# Side-chain choices in a minibinder for a Bacteroidota HPt domain-containing protein

The target, an HPt domain-containing protein from Bacteroidota: MQIMSKNTIEINDFLERHKLEIKSLIEEFDLNIEFSSHDFIEKFIVKFESDYIEMLVKYQKSGQAFRKVHGMMARFLSLNMSNLRIVKTLRKGSENVRGKIDNIKWWMRIN

The starting binder, 66 residues long: MTESEELVEEIREALRTMRRTKKELKRAGESPSVVRAYMDGAYEAIDVLLKELFDAKQEEAARAAQ

In silico complex, binder last:
């Protein structure tokens, strides 16, 4: 058993309960135009600011609250691509990797 | 307000400032590398606040148990 599985389940439960609202956030992106996981997370923070802070606090003891919470949100998008009408794309975030690149995931809305 | 409650409010304000400043930098035409450097610093500052919040909650829990 992983040390953070219970906290992972609670974030997933929140995301599942609000899937329709999350779909509405995704629908704000233009069809057939790539967006990053960070672009989605920014919309999420605006809509669910207090809940997002609670998520950070809940995963605080891991020492990497941002990475944990953001990773779980990206995983949610990956597990729900059909319902959200998105696909993964292969675009990477940066041309220069010296100290400012992470391997963020990119998505695209489809019909 | 408890120390942890004050820290939550500081984190909230830091998140709002970060989003606002990112938009202002992009609107001003700053390069992606400048925006990224700002964002990295802002995330790092909030991470410090999160560590302080964890410590404050531990101390408050210990005090409440006395």
């Amino acid at each position: 058993m992983q040390i953070m599985s219970k906290n992972t389940i609670e974030i997933n439960d929140f995301l599942e309960r609000h899937k329709l609202e999350i779909k509405s956030l995704i629908e704000e992106f233009d069809l057939n135009i790539e967006f990053s996981s960070h672009d989605f997370i920014e919309k999420f923070i605006v809509k669910f600011e207090s809940d997002y802070i609670e998520m950070l606090v809940k995963y605080q003891k891991s020492g990497q609250a941002f990475r944990k919470v953001h990773g779980m949100m990206a995983r949610f998008l990956s597990l729900n691509m059909s319902n959200l009408r998105i696909v993964k794309t292969l675009r990477k975030g940066s041309e220069n990797v010296r100290g400012k690149i992470d391997n963020i995931k990119w998505w695209m809305r489809i019909n | 307000m408890t120390e942890s409650e004050e820290l939550v409010e500081e984190i909230r304000e830091a998140l709002r400032t970060m989003r606002r400043t990112k938009k202002e930098l992009k609107r001003a035409g700053e390069s992606p590398s400048v925006v990224r450097a700002y964002m990295d610093g802002a995330y790092e500052a909030i991470d410090v606040l999160l560590k302080e919040l964890f410590d404050a909650k531990q101390e408050e829990a210990a005090r409440a148990a006395q």

The site is a largely helical surface of the target, where hydrophobic residues such as Ile45, Tyr52, Ile53, Leu56, Val57 and Phe66 lie alongside the acidic Glu42, Glu49 and Glu54. The binder faces it with two helices. Each mutant is built from and compared with the reference, meaning the best design so far. All structures and outcomes here are computed rather than measured, and real binding may differ.

## 1. I46V

Does I46V impair binding to the target?

Prediction: No; binding is left intact.

On the binder's second helix, Ile46 rests against target Phe66. Valine keeps that contact with one carbon fewer, suggesting that the extra carbon adds little. The starting design remains the reference.

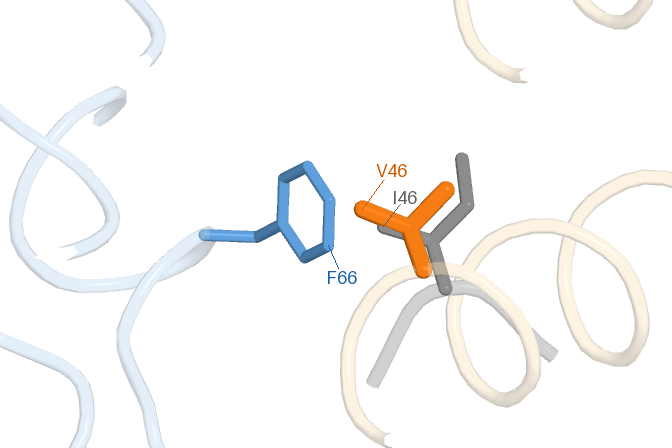
I46V beside target Phe66, with the old side chain in gray, the new one in orange and the target in blue. Here and below, any dashes link polar atoms that lie close in one sampled model; the text counts only contacts that most of the models share.

## 2. R19L+Y43K

Would R19L+Y43K disrupt binding?

Prediction: No, it greatly enhances binding.

On the binder's first helix, Arg19 touches target Ile45 and Val46 and forms a salt bridge with Glu49. Leucine instead lies against target Glu42 and Ile45. On the second helix, Tyr43 meets target Phe66 and His70, while lysine keeps only Phe66.

The binder also shifts, bringing its Leu15 to target Phe66 and its Leu50 to target Val57. Better hydrophobic packing may outweigh the lost salt bridge, though neither mutation can be credited alone. Both enter the reference.

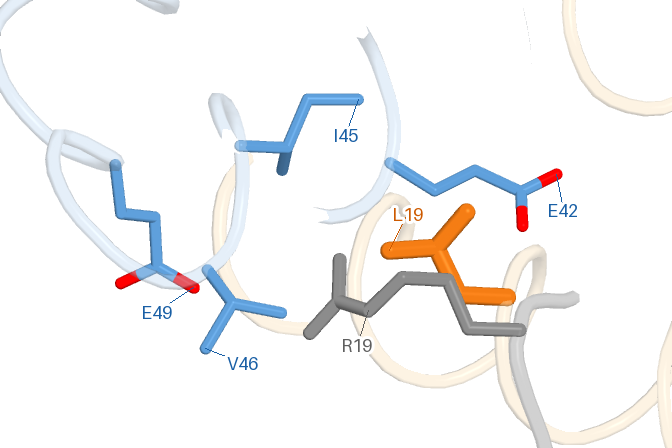
R19L with target Glu42, Ile45, Val46 and Glu49.

## 3. D47L

Assuming the D47L mutant were built, would it beat the reference at binding?

Prediction: Most likely, yes.

Position 47, on the binder's second helix, touches target Phe66 before and after. Leucine probably suits the aromatic ring better than aspartate, whose charge is costly to shield from water. Although binder Leu15 loses its contact with that ring, D47L is carried forward.

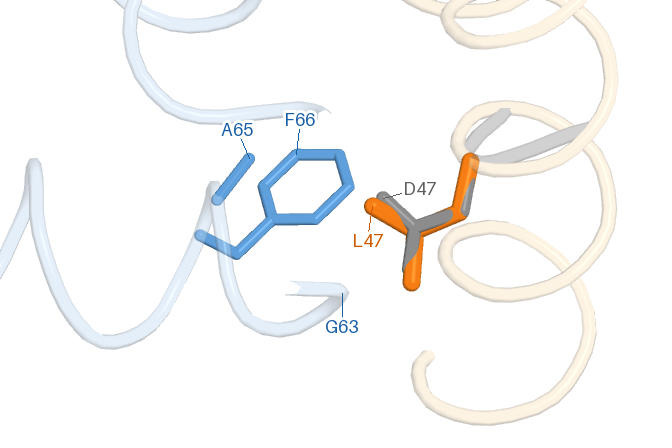
D47L with target Gly63, Ala65 and Phe66.

## 4. L15V

How does L15V stack up against the reference on binding?

Prediction: Behind it.

Leu15 reaches from the binder's first helix to target Tyr52 and Ile53. Valine only grazes target Ile45 and Tyr52, so it seems too short to fill this space. Leucine stays.

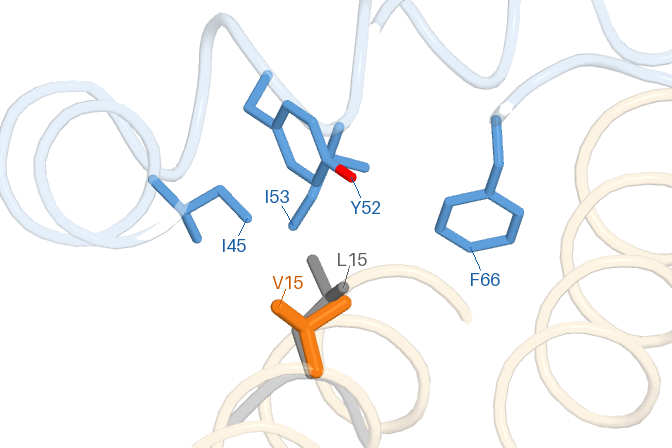
L15V with target Ile45, Tyr52, Ile53 and Phe66.

## 5. R12K+I46W

Does R12K+I46W leave binding intact?

Prediction: No, it impairs binding severely.

Arg12, on the binder's first helix, makes a salt bridge to target Glu49 and a hydrogen bond to Ser50. Lysine keeps the hydrogen bond and touches target Glu49 and Ile53, but loses the bridge. Binder Trp46 reaches beyond target Phe66 to Tyr52 and Leu56, while binder Leu50 parts from target Val57.

The missing bridge, crowding by tryptophan, or both could be responsible. Neither mutation is kept.

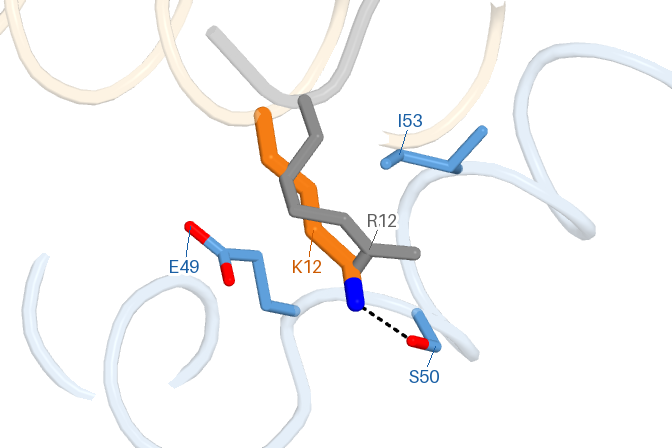
R12K with target Glu49, Ser50 and Ile53.

## 6. E44S+F54Y

What happens to binding when the binder carries E44S+F54Y?

Prediction: Binding probably stays level.

Both positions are on the binder's second helix. Residue 44 has no lasting contact with the target in either form. Tyr54 lies against target Gln60 and Lys61 as phenylalanine does, with no apparent gain from its hydroxyl. The reference is unchanged.

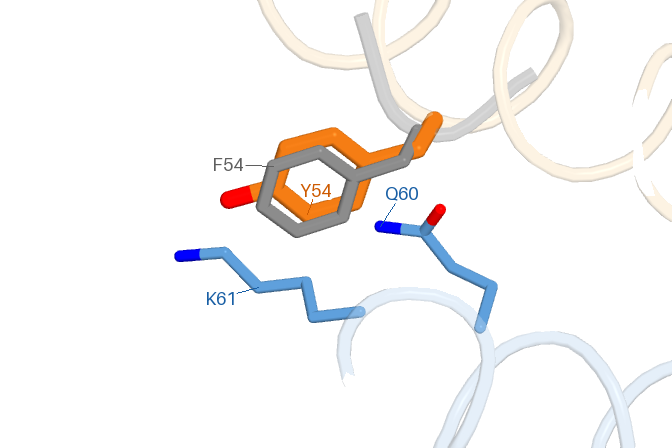
F54Y with target Gln60 and Lys61.

## 7. I11W

Does I11W impair binding to the target?

Prediction: Yes, binding is badly impaired.

Ile11, on the binder's first helix, sits against target Ile53. With tryptophan there, the binder cannot be placed reliably, so its new contacts are unknown. The large ring plausibly does not fit. Isoleucine stays.

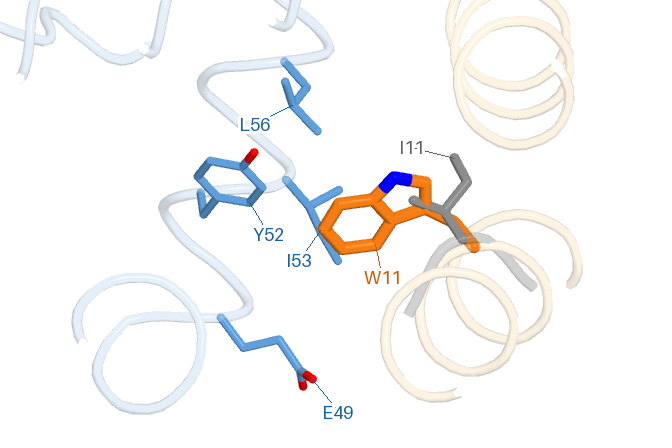
I11W laid onto the reference's pose, with target Glu49, Tyr52, Ile53 and Leu56.

## 8. L15W

Would L15W disrupt binding?

Prediction: Yes, binding is severely disrupted.

Binder Leu15 nestles against target Tyr52 and Ile53, whereas the tryptophan mutant has no convincing bound arrangement. Since the smaller valine also falls short, this position appears to select for size and shape as well as hydrophobicity. Leucine is retained.

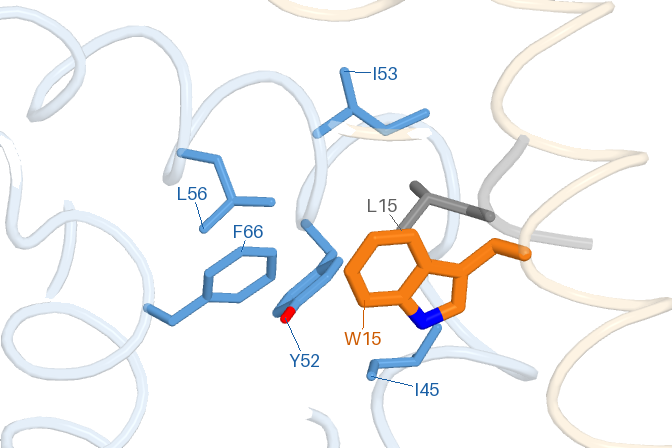
L15W with target Ile45, Tyr52, Ile53, Leu56 and Phe66.

## 9. I11P+K51L

If I11P+K51L were built, would it bind better than the reference?

Prediction: Probably not; it would fall short.

Proline at binder position 11 gives up the contact with target Ile53. Position 51, on the second helix, only brushes target Gln60 as either lysine or leucine. Elsewhere, binder Val8 and Phe54 pick up target Ile53 and Val57 respectively, but binder Arg12 loses its hydrogen bond to target Ser50, and binder Leu50 loses Val57.

Proline tends to distort helices and is the likelier cause, although the pair does not isolate it. Neither mutation is kept.

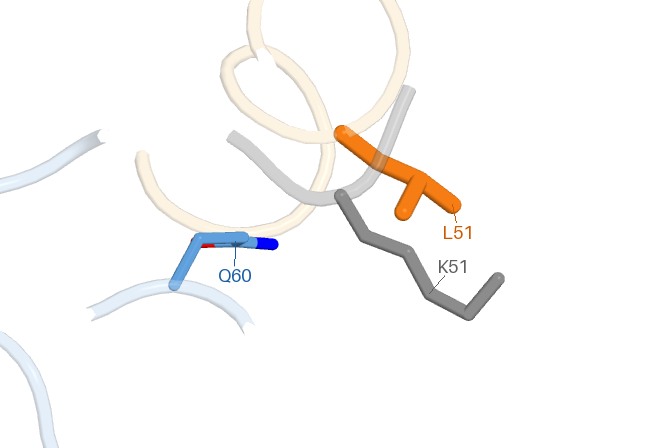
K51L with target Gln60.

## 10. K57R

How does K57R compare with the reference on binding?

Prediction: It comes out ahead.

Lys57, on the binder's second helix, has no consistent partner on the target. Arginine forms a salt bridge with target Glu54. The charge is the same, so the gain probably comes from arginine's longer reach and its broad guanidinium group, which pairs well with a carboxylate. K57R joins the reference.

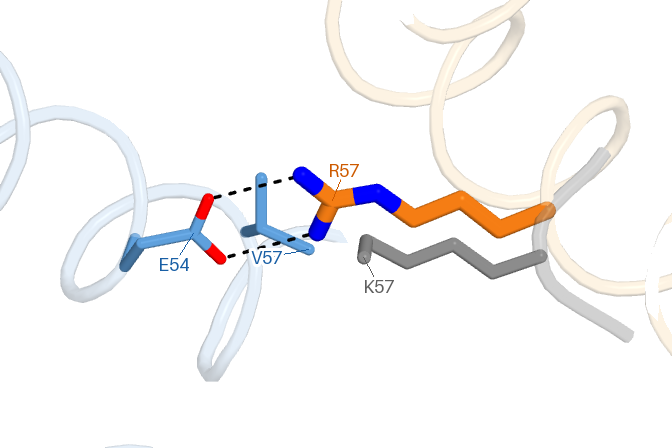
K57R with target Glu54 and Val57.

## 11. K43Q

Does K43Q leave binding intact?

Prediction: Yes, essentially untouched.

Lysine and glutamine at binder position 43 both lean on target Phe66. Each offers the ring a stretch of methylene groups, and the positive charge seems dispensable. The reference keeps lysine.

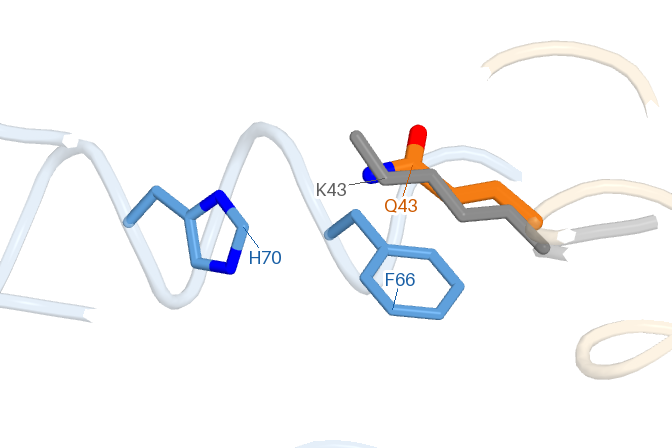
K43Q with target Phe66 and His70.

## 12. R12N+L53I

What happens to binding with R12N+L53I?

Prediction: Binding probably deteriorates.

The shorter asparagine at binder position 12 touches target Ile53 but loses both the salt bridge to Glu49 and the hydrogen bond to Ser50. Binder residue 53, on the second helix, meets target Val57 either way. The lost polar contacts are the more plausible cause, though L53I may contribute. Both mutations are set aside.

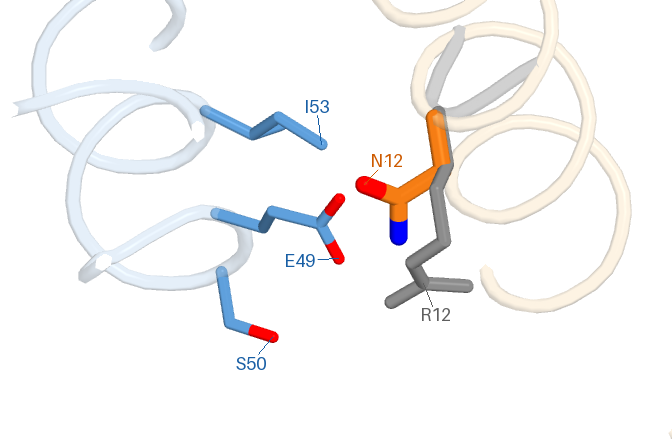
R12N with target Glu49, Ser50 and Ile53.

## 13. L50Y

Does L50Y impair binding to the target?

Prediction: Yes, and by a large margin.

Leu50, on the binder's second helix, fits against target Leu56 and Val57. With tyrosine, no dependable placement of the binder emerges. A rigid ring with a polar tip may be hard to accommodate on this hydrophobic patch. Leucine stays.

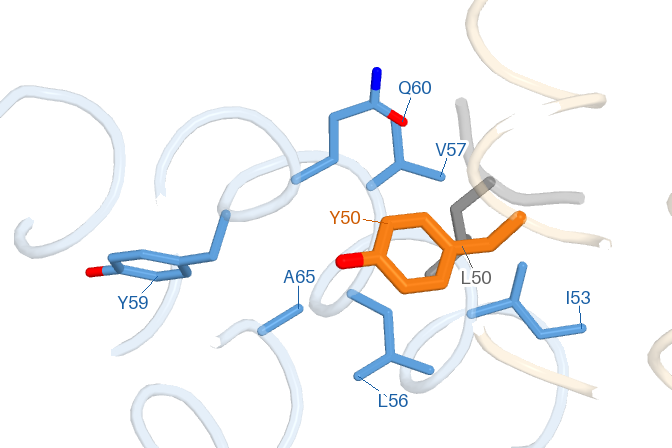
L50Y with nearby target residues, including Ile53, Leu56, Val57 and Gln60.

## 14. L19D

Would L19D disrupt binding?

Prediction: Yes, binding is heavily disrupted.

Binder Leu19 lies against target Glu42 and Ile45. Aspartate gives up that packing and brings a negative charge close to Glu42, so repulsion probably compounds the loss of hydrophobic contact. The reference keeps leucine.

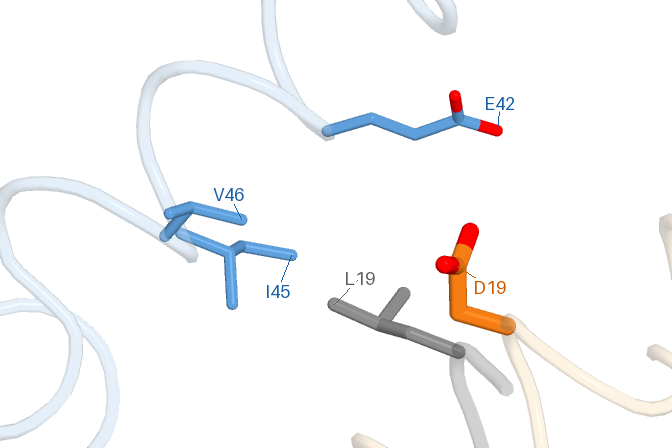
L19D with target Glu42, Ile45 and Val46.

## 15. R36T

Assuming R36T were built, would it beat the reference at binding?

Prediction: Probably not; they would be even.

In the reference, Arg36 on the binder's second helix makes no persistent contact with the target. Threonine touches target Arg98, but the added contact brings no evident benefit. R36T is not carried forward.

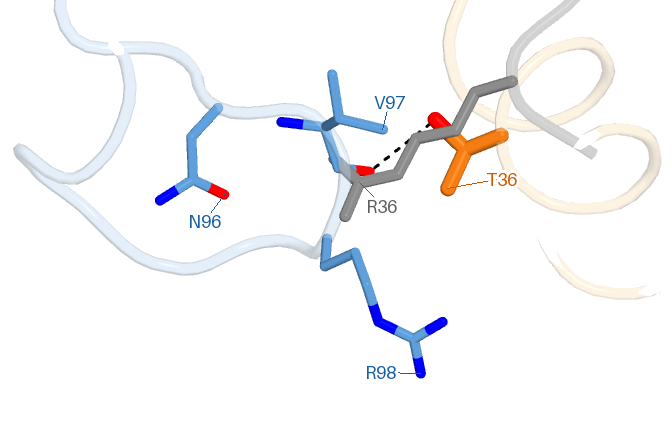
R36T with target Asn96, Val97 and Arg98.

## 16. D40E

How does D40E stack up against the reference on binding?

Prediction: Roughly level.

Neither acid at position 40, on the binder's second helix, settles against the target, so the extra methylene presumably has little to act on. Aspartate stays.

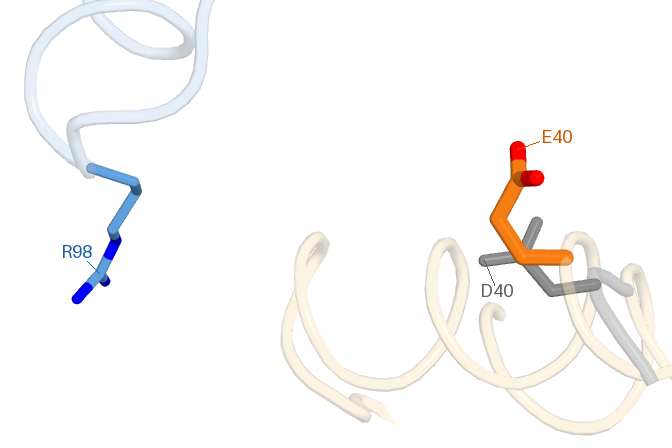
D40E with target Arg98.

## What the target wants from a binder

The best design carries R19L+Y43K+D47L+K57R and is predicted to bind far better than the start.

Its sequence: MTESEELVEEIREALRTMLRTKKELKRAGESPSVVRAYMDGAKEAILVLLKELFDARQEEAARAAQ

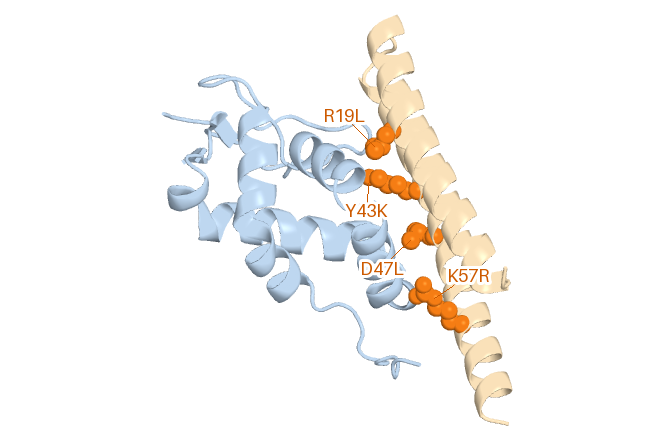
The final complex, with the target in pale blue, the binder in pale orange and the side chains that differ from the start as orange spheres.

The predictions favor a core of medium-sized aliphatic side chains. On the binder's first helix, Ile11 meets target Ile53, Leu15 meets Tyr52 and Ile53, and Leu19 meets Ile45. On the second, Leu50 covers target Leu56 and Val57, while Leu47 and either isoleucine or valine at 46 cover target Phe66.

Around that core, they favor arginines that reach the target's acids: binder Arg12 to Glu49 and binder Arg57 to Glu54. Binder Arg16 and Lys22 also bridge to target Glu49 and Glu42 respectively, though no mutant tests them. There is latitude at binder positions 36, 40, 43, 44 and 54, where at least one alternative leaves predicted binding level.

The predictions argue against large aromatics at binder positions 11, 15 and 50, a shorter side chain at 15, and aspartate at 19 or 47. With less certainty, because these mutations come in pairs, they also discourage replacing Arg12, putting proline at 11 or putting tryptophan at 46.